Target sequence: MSSEHDISPLARRCERLADDLLIIASESPALDAPPQVVALYGKLREAVAERTGEAPLFAVPRFGAGGGGTYGELALFAGQLAEVSATHAPG

Starting antibody Fv: VH: QVQLVQSGAEVKKPGASVKLSCKASGFTFEIRSISWVRQAPGQGLEWMGEIRPSNGKTNYAQKFQGRVTITADTSTSTAYMELSSLRSEDTAVYYCAREPIIEEYEQPENYRAYFDSWGQGTLVTVSS VL: DIQMTQSPSSLSASVGDKVTITCHASQGIDNDLAWYQQKPGKAPKPLIYAADNLQSGVPSRFSGGGSGADYTLTISSLQPEDFATYYCQQTYSSPYTFGQGTKVEIK

Computed backbone of the complex, before any changes:
């Protein structure tokens, strides 16, 4: 099994991140996530984009260097990222 | 204090099923993947599958697909593993184990799965 | 499935020795590699995660290294409590396979 181009391991990491963020967001949804959590989201998003292209990710935003997301936002978007990852197979 | 307390030892005949429990305490159960890992006598560790209790999503090693069912009850913070069509080579100690969450990593770039807590193990003996 | 091969399968060593155990994955695993210690009759205990990060409470004589497909666990000065079986595990791709184990025994 070639894992370098296999998106399943990446989909699992996205799902773990989404679920972890949901617990934090349940208590503090409007709190800004720390920069390193935002960066992890961004790293995973770009890894998914490398495998799926940008079209499936049109509703899954990038956050800029000076812009972060709240825990609520990151939980939502990590969940969407996980779903795109799970259904990735290009046509 | 994080604890995973497993059900007691089982003796089964070939062809039967066994359902083991793993009760969690001291942490938020529903958002942590719980895995089941077995170890035959004198042998190494073998990952069987996992569940994420918050959404019920499971993932099984292909070797056990069709024979293993992993479930979770979030109201009692308990994971279960059922193995059917038992054979003598299923004799093993069965462990449940959990993964940490992102808040527990000092550096999020090191956010990689591993099993930070394990149950005490449950011996299942399959003999005729 | 990703196959994890540990070397050696067993070794004999004296207190104070430096011990190195290797773990080879059948493909690159991007540091999704953990090390566990297991004593007879007990559950495995985590030592190292993400290839080189010590679990809280693990003595500093334990260290992890490697990248890609090849990883090591090093015990810099073996202590009496370190005689155990050691397992590596990849968590890169399901099923999350373990190495066959390395038994460290008293010489």
């Amino acid at each position: 099994m070639s894992s370098e181009h296999d998106i399943s391991p990446l989909a699992r990491r996205c799902e773990r991140l989404a679920d972890d963020l949901l617990i934090i967001a349940s208590e503090s949804p409007a709190l800004d996530a720390p920069p390193q959590v935002v960066a992890l989201y961004g790293k995973l998003r770009e890894a998914v984009a490398e495998r799926t292209g940008e079209a499936p990710l049109f509703a899954v935003p990038r956050f800029g260097a000076g812009g972060g997301g709240t825990y609520g936002e990151l939980a939502l978007f990590a969940g969407q990222l996980a779903e795109v990852s799970a259904t990735h197979a290009p046509g | 204090q994080v604890q995973l307390v497993q059900s007691g030892a089982e003796v089964k005949k070939p062809g039967a099923s066994v359902k083991l429990s793993c009760k969690a305490s001291g942490f938020t159960f529903e958002i942590r993947s719980i895995s089941w890992v077995r170890q035959a006598p004198g042998q190494g560790l073998e990952w069987m599958g996992e569940i994420r209790p918050s959404n019920g999503k499971t993932n099984y090693a292909q070797k056990f697909q069709g024979r293993v069912t992993i479930t979770a009850d979030t109201s009692t913070s308990t994971a279960y593993m059922e193995l059917s069509s038992l054979r003598s080579e299923d004799t093993a100690v069965y462990y449940c184990a959990r993964e940490p969450i992102i808040e527990e990593y000092e550096q999020p770039e090191n956010y990689r799965a591993y099993f930070d807590s394990w149950g005490q193990g449950t011996l299942v003996t399959v003999s005729s | 499935d990703i196959q994890m091969t540990q070397s050696p399968s067993s070794l004999s060593a004296s207190v104070g020795d430096k011990v190195t155990i290797t773990c080879h994955a059948s493909q690159g695993i991007d540091n999704d590699l953990a090390w566990y210690q297991q004593k007879p009759g007990k559950a495995p205990k985590p030592l190292i995660y993400a290839a080189d990060n010590l679990q809280s409470g693990v003595p500093s004589r334990f260290s992890g290294g490697g990248s890609g497909a090849d990883y090591t666990l090093t015990i810099s000065s073996l202590q009496p409590e370190d005689f155990a079986t050691y397992y590596c595990q990849q968590t890169y791709s399901s099923p999350y396979t373990f190495g066959q184990g390395t038994k460290v025994e008293i010489k």

The target is an acyl-CoA dehydrogenase, possibly a single domain of it, from a Myxococcales bacterium. The site is helical, with basic residues (Arg12, Arg13, Arg16), acidic residues (Glu15, Asp19, Asp20) and hydrophobic ones (Leu17, Ile23, Ile24, Val37, Leu40). Target residues carry no prefix, while H: and L: mark the binder's heavy and light chains, each numbered sequentially. All structures and binding effects here are computed, and no binder has been made or measured. The starting Fv is the first working design.

## Variant 1: H:T28L + H:I102R + H:Y111R

H:Thr28 in CDR-H1 has no stable contact. In CDR-H3, H:Ile102 packs against Asp20 and Val37, while H:Tyr111 lies against Arg16, Leu17 and Leu40 and hydrogen-bonds to Asp20 and the Leu17 backbone. The modelled interaction gets weaker, and the substitutions are dropped. The variant cannot be placed reliably, but two new charges may suit this partly hydrophobic patch poorly.

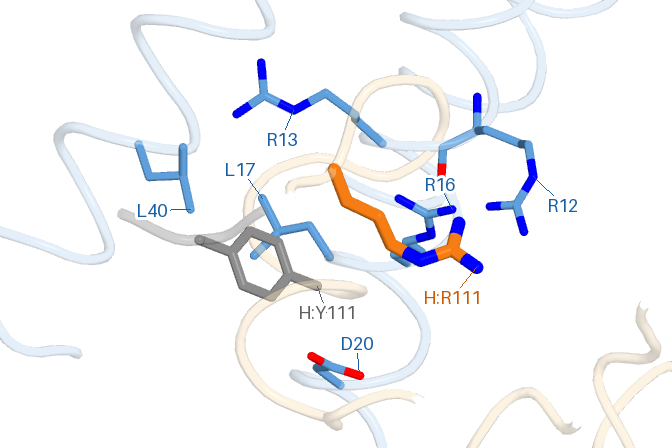
H:Y111R overlaid on the earlier pose near Arg16, Leu17, Asp20 and Leu40, with the old side chain gray, the new one orange and the target's residues blue. Here and below, any dashes link polar atoms that lie close in one sampled model; the description keeps to bonds found in a majority of the models.

## Variant 2: H:E99Q

H:Glu99 in CDR-H3 forms a salt bridge with Arg16. Removing its charge is predicted to be neutral, and the working design stays. In a shifted pose, glutamine hydrogen-bonds to Arg16, so a polar partner appears sufficient.

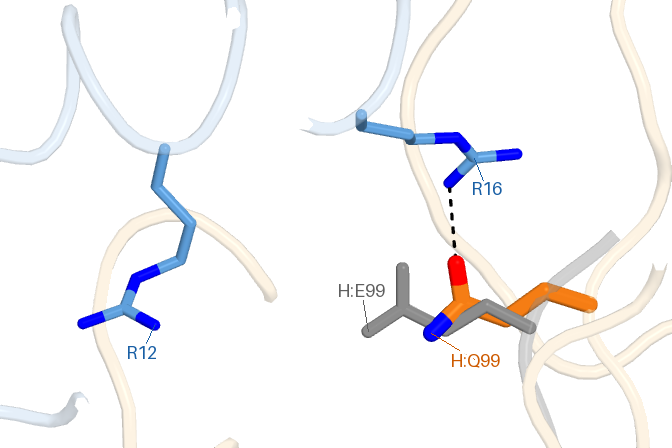
H:E99Q with Arg12 and Arg16.

## Variant 3: H:N59G + L:G28N

H:Asn59 in CDR-H2 grazes Arg12, and L:Gly28 in CDR-L1 grazes Ser3. Predicted affinity holds level, and neither substitution is kept. Both positions seem peripheral, although the variant's pose is too uncertain to interpret.

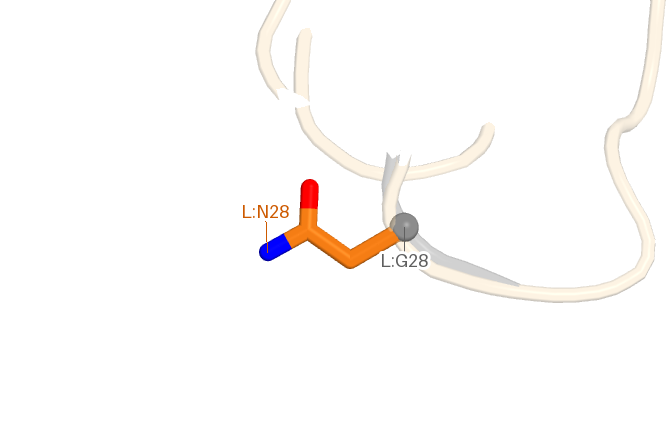
L:G28N overlaid on the earlier pose, with no target residue close enough to draw.

## Variant 4: H:I31L + L:Y92T

H:Ile31 in CDR-H1 rests on Ile23, and L:Tyr92 in CDR-L3 on Pro9. The pair is predicted to be harmless, and is not adopted. As the pose shifts, leucine reaches both Ile23 and Ile24, threonine only brushes Arg12, and H:Arg32 pairs with Asp20. Gains and losses may cancel.

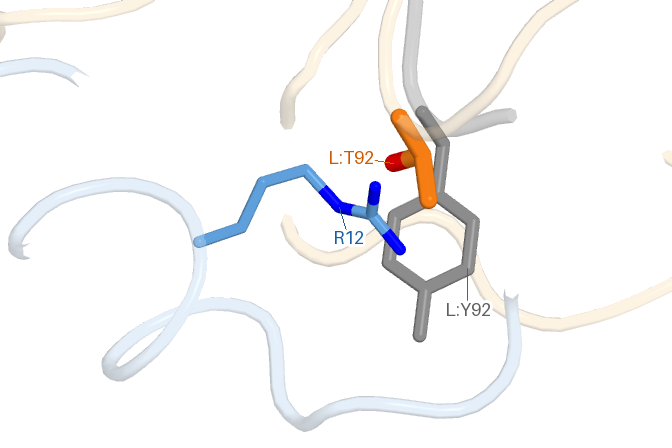
L:Y92T beside Arg12, with the old binder overlaid on the new pose.

## Variant 5: H:S54R

H:Ser54 in CDR-H2 makes no lasting contact. With arginine, predicted affinity rises, and this becomes the working design. The longer side chain packs against Ile23 and Glu27 and hydrogen-bonds to the Ile23 backbone, while a shift in pose brings H:Glu103 to Pro34 and Gln36. Reach and positive charge probably both suit this acidic end of the site.

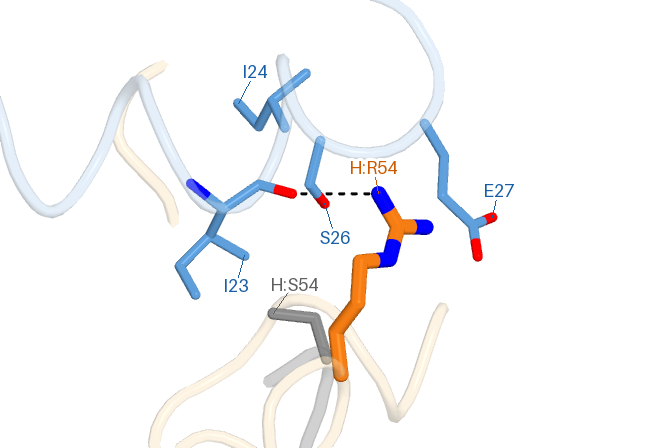
H:S54R near Ile23 and Glu27, with the old binder overlaid on the new pose.

## Variant 6: H:R54H

Histidine replaces the arginine that now engages Ile23 and Glu27. The modelled interface deteriorates, so arginine stays. Histidine packs only against Asp19; being shorter and mostly uncharged, it presumably cannot cover the same surface.

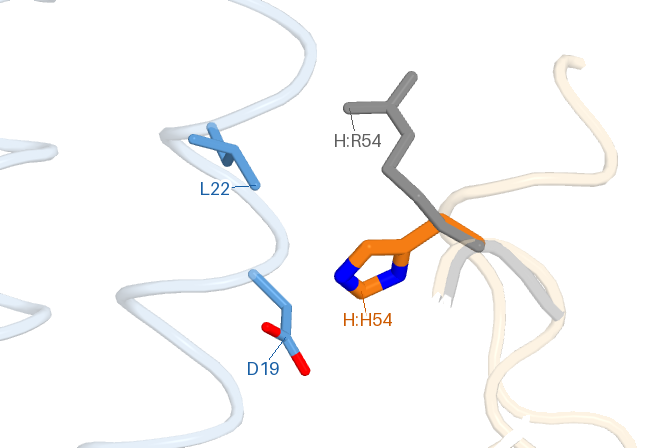
H:R54H near Asp19 and Leu22, with the old binder overlaid on the new pose.

## Variant 7: L:T91E + L:Y92G

In CDR-L3, L:Thr91 has no stable contact, while L:Tyr92 now packs against Arg12 and hydrogen-bonds to it. The combination is predicted to be strongly deleterious and is discarded. No reliable pose emerges. Since threonine was tolerated at L:92 earlier, loss of the ring alone is an incomplete explanation; glycine's flexibility or the new charge may disturb the loop.

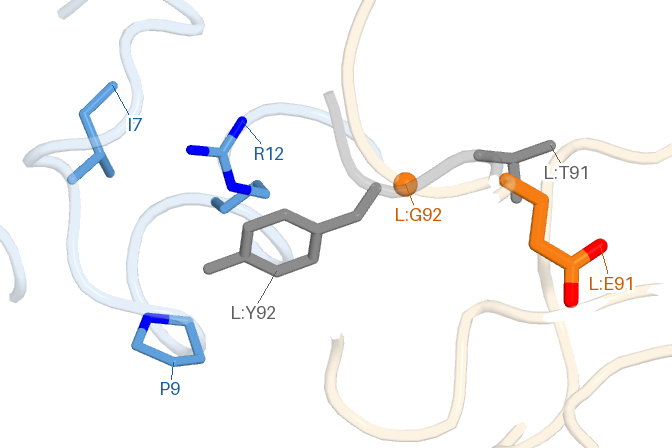
L:T91E + L:Y92G overlaid on the earlier pose near Ile7, Pro9 and Arg12.

## Variant 8: H:F29S + H:K57R + L:P95S

H:Phe29 (CDR-H1), H:Lys57 (CDR-H2) and L:Pro95 (CDR-L3) all lack stable contacts in the working design. The modelled interaction gets much stronger, and all three substitutions are carried forward. H:Arg57 forms a salt bridge with Glu15, H:Ser29 brushes Ile23, and L:Ser95 stays clear of the target. The pose shifts, with H:Arg32 taking over from H:Arg52 at Asp20. Reshaped loops may contribute, but no single substitution can be credited.

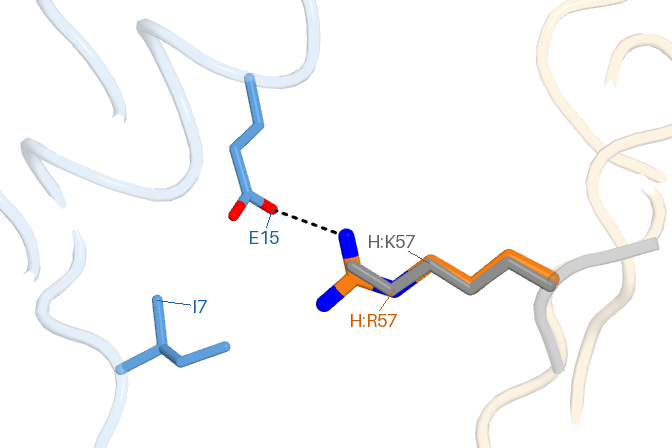
H:K57R near Ile7 and Glu15, with the old binder overlaid on the new pose.

## Variant 9: H:T28N + L:D32L

H:Thr28 now grazes Ile23, and L:Asp32 in CDR-L1 forms a salt bridge with Arg13. Predicted affinity falls sharply, and the pair is rejected. Asparagine behaves much like threonine, but leucine can only pack against Arg13, and H:Tyr111 loses its bonds to the target backbone. The missing charge pair is the likelier cause.

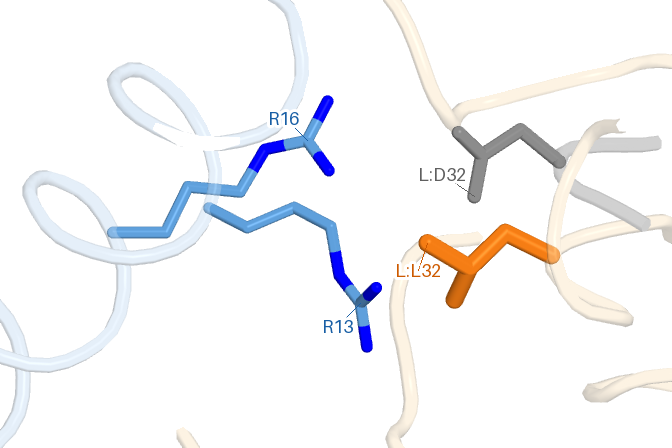
L:D32L with Arg13 and Arg16.

## Variant 10: H:P108W

H:Pro108 in CDR-H3 sits against Ala39, Leu40 and Lys43. Tryptophan is predicted to be very harmful, so proline remains. The large ring keeps Ala39 and Leu40 but loses Lys43, and packing by H:Ile102 on Asp20 and H:Glu104 on Pro34 disappears. The loop probably depends on proline's compact, rigid shape.

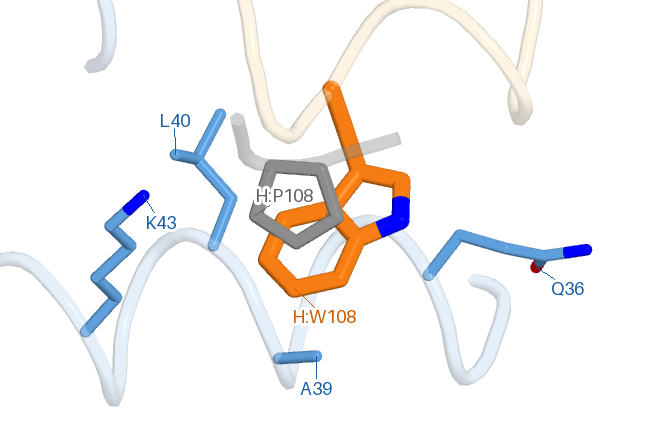
H:P108W with Gln36, Ala39, Leu40 and Lys43.

## Variant 11: H:R32A + L:S93A

H:Arg32 in CDR-H1 pairs with Asp20 but also lies against the like-charged Arg16; L:Ser93 in CDR-L3 grazes Arg12. The modelled interface is about as good as before, and the working design stands. In a shifted pose, H:Ala32 hardly reaches the target and the L:Ala93 backbone bonds to Arg12. The lost salt bridge may be offset by new contacts, including H:Glu30 on Ile23.

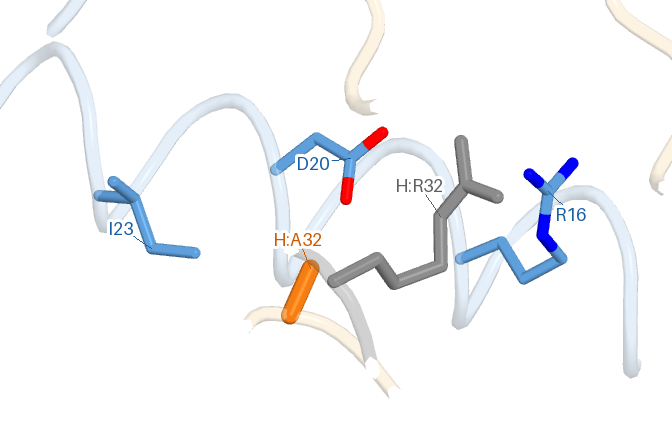
H:R32A with Arg16, Asp20 and Ile23.

## Variant 12: H:N59H + H:Y111Q + L:S93D

H:Asn59 and L:Ser93 lightly touch Glu4 and Arg12, respectively, whereas H:Tyr111 engages Arg16, Leu17, Asp20 and Leu40. The set is predicted to be neutral and is not retained. The pose moves: glutamine bonds to the Arg13 backbone, histidine to Glu15 and the L:Asp93 backbone to Arg12. These bonds, with new salt bridges from H:Glu50 to Arg12 and H:Arg57 to Glu83, may compensate for the tyrosine.

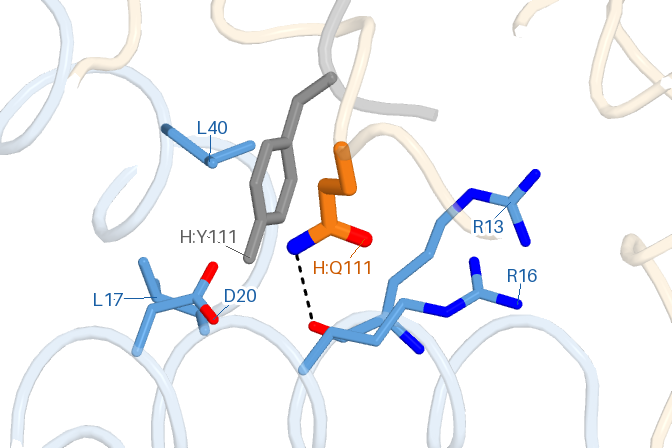
H:Y111Q with Arg13, Arg16, Leu17, Asp20 and Leu40.

## Variant 13: H:R57Y

H:Arg57 forms a salt bridge with Glu15. Predicted affinity is essentially unchanged with tyrosine, and arginine is kept. Tyrosine finds no stable partner, though L:Ser94 gains a hydrogen bond to Asp6. The bridge thus seems dispensable, and unlikely to explain the gain in variant 8 by itself.

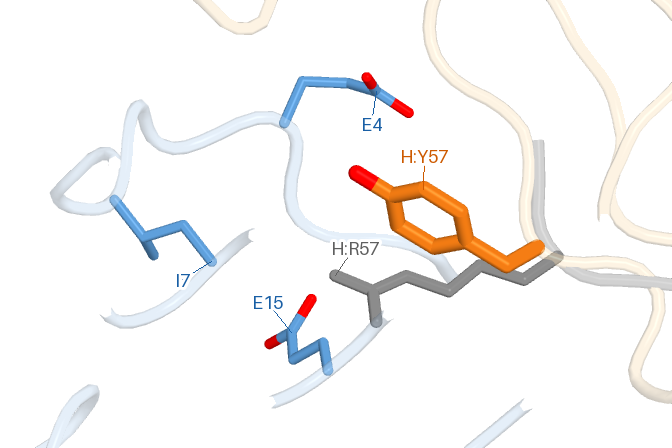
H:R57Y with Glu4, Ile7 and Glu15.

## Variant 14: L:D32W + L:T91L

L:Asp32 pairs with Arg13, and the L:Thr91 backbone now hydrogen-bonds to Arg16. The modelled interaction gets far weaker, and both substitutions are discarded. Tryptophan packs against the two arginines without balancing their charge, leucine makes no stable contact, and H:Tyr111 loses its bond to Leu17. Hydrophobic bulk appears a poor replacement for polar partners here.

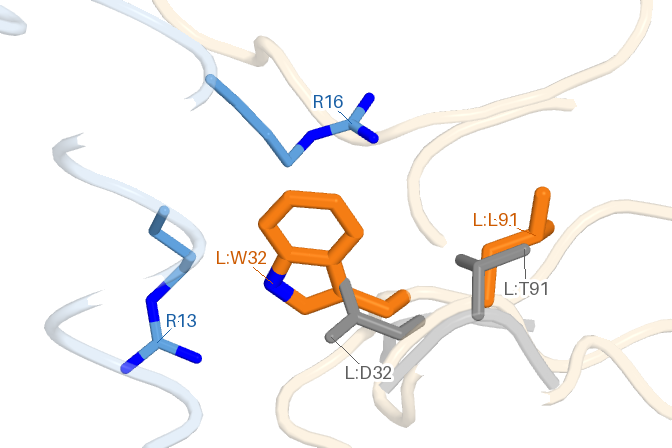
L:D32W + L:T91L with Arg13 and Arg16.

## Variant 15: H:R57K + H:I102L

H:Arg57 pairs with Glu15, while H:Ile102 packs against Asp20 and bonds to it through the backbone. Together the substitutions are predicted to be deleterious, and neither is kept. Lysine scarcely reaches Glu15. Leucine adds Ile24 and Val37, but H:Ile101 leaves Ile24 and H:Arg54 loses its current salt bridge with Asp19. Since tyrosine was tolerated at H:57, these indirect losses may matter more than Glu15.

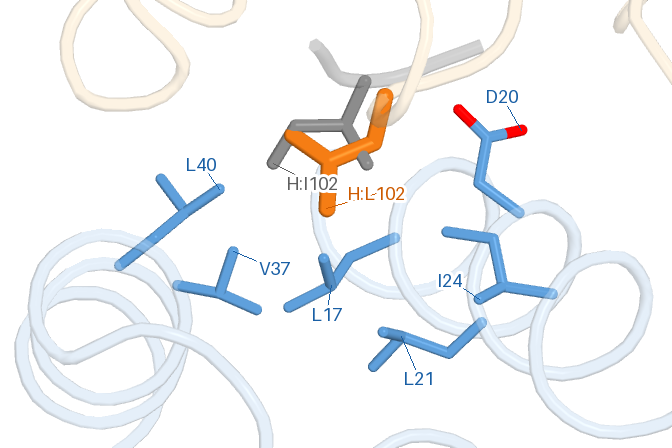
H:I102L with Leu17, Asp20, Ile24 and Val37.

## Variant 16: H:Y105K + H:P108T + L:D32N

In CDR-H3, H:Tyr105 rests on Pro34 and H:Pro108 on Ala39, Leu40 and Lys43; L:Asp32 pairs with Arg13. Predicted affinity falls, leaving the working design in place. Lysine only grazes Gln36, threonine loses Ala39, and asparagine gives up Arg13 for a slight touch on Arg16. Any of the three could contribute, though the result again fits a need for charge at L:32.

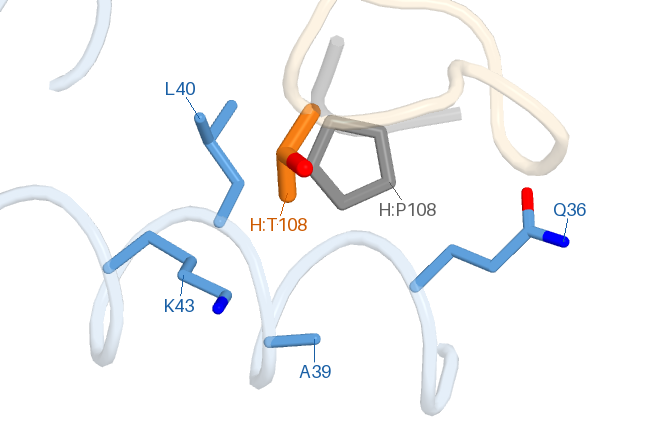
H:P108T with Gln36, Ala39, Leu40 and Lys43.

## Variant 17: H:R54L + H:Y111F + H:R112E

H:Arg54 pairs with Asp19 and packs against Leu22 and Ile23. H:Tyr111 hydrogen-bonds to Asp20 and the backbone of Arg16 and Leu17, and its neighbour H:Arg112 lies against the like-charged Arg13. The modelled interface deteriorates, and the set is dropped. Glutamate gains a salt bridge with Arg13, but leucine and phenylalanine offer only packing, and H:Pro108 leaves Ala39 and Leu40. These losses probably outweigh the new charge pair.

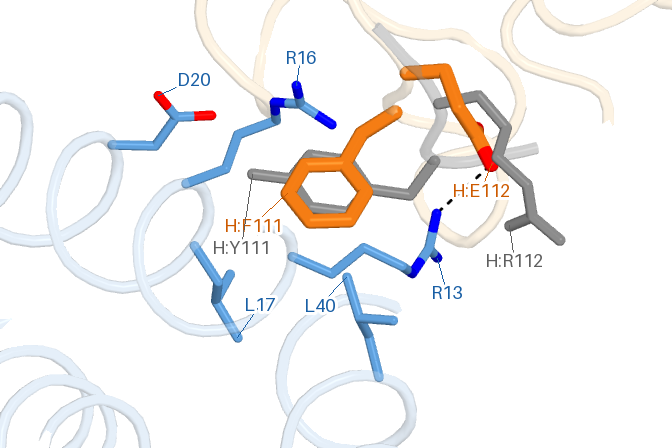
H:Y111F + H:R112E with Arg13, Arg16, Leu17, Asp20 and Leu40.

## Variant 18: H:E30G + H:D116L

Neither H:Glu30 in CDR-H1 nor H:Asp116 in CDR-H3 has a stable contact. The pair is predicted to be beneficial and enters the working design. Glycine just brushes Ile23 and leucine makes no lasting contact, but H:Arg32 gains packing on Asp19 and Asp20, and H:Ile102 on Leu17, while some packing elsewhere is lost. The effect looks indirect, perhaps through loop shape or reduced negative charge, and the contacts do not settle it.

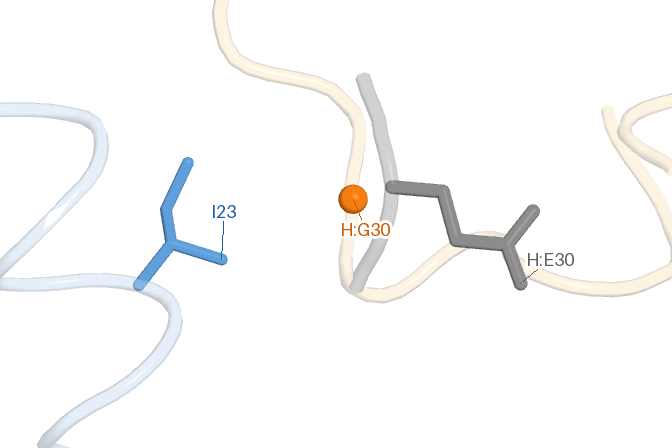
H:E30G beside Ile23.

## The final design and the target's preferences

The best design overall is variant 18, which carries H:F29S + H:E30G + H:S54R + H:K57R + H:D116L + L:P95S. Its interface is modelled with confidence, and its predicted affinity is far above that of the starting Fv.

Final sequence: VH: QVQLVQSGAEVKKPGASVKLSCKASGFTSGIRSISWVRQAPGQGLEWMGEIRPRNGRTNYAQKFQGRVTITADTSTSTAYMELSSLRSEDTAVYYCAREPIIEEYEQPENYRAYFLSWGQGTLVTVSS VL: DIQMTQSPSSLSASVGDKVTITCHASQGIDNDLAWYQQKPGKAPKPLIYAADNLQSGVPSRFSGGGSGADYTLTISSLQPEDFATYYCQQTYSSSYTFGQGTKVEIK

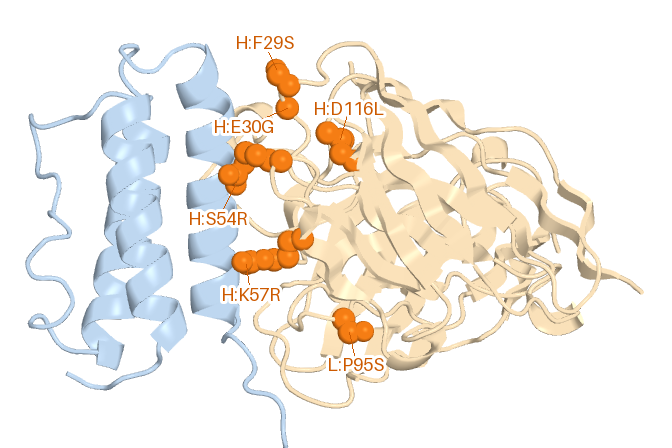
The final complex, with the target pale blue, the binder pale orange and side chains that differ from the start as orange spheres.

The predictions favor a binder that matches both charged faces of the site. On the acidic side, H:Arg52 pairs with Glu15 and Asp19, H:Arg54 with Asp19, and H:Arg32 with Asp20. Arginine at H:54 has the clearest support, outperforming both serine and histidine in single substitutions. On the basic side, Arg13 appears to want an acid at L:32, since every replacement accompanied weaker predicted binding, although none was tried alone. Arg16 accepts glutamate or glutamine at H:99 and also bonds to L:Tyr96, while L:Tyr92 and L:Ser94 cover Pro9 and Arg12.

For the hydrophobic surface, the predictions favor H:Ile101 against Ile23, H:Ile102 against Leu17 and Val37, and a compact proline at H:108. Tyrosine at H:111 combines packing on Leu17 and Leu40 with hydrogen bonds, and its loss was tolerated only alongside new contacts elsewhere. H:32, H:57, H:59 and L:93 appear more permissive, and positions with little direct contact are worth exploring. The models argue against bulk at H:108, uncharged residues at L:32, new charges at H:102 and H:111 together, and exchanging the polar bonds to Arg13, Asp19 and Asp20 for packing alone.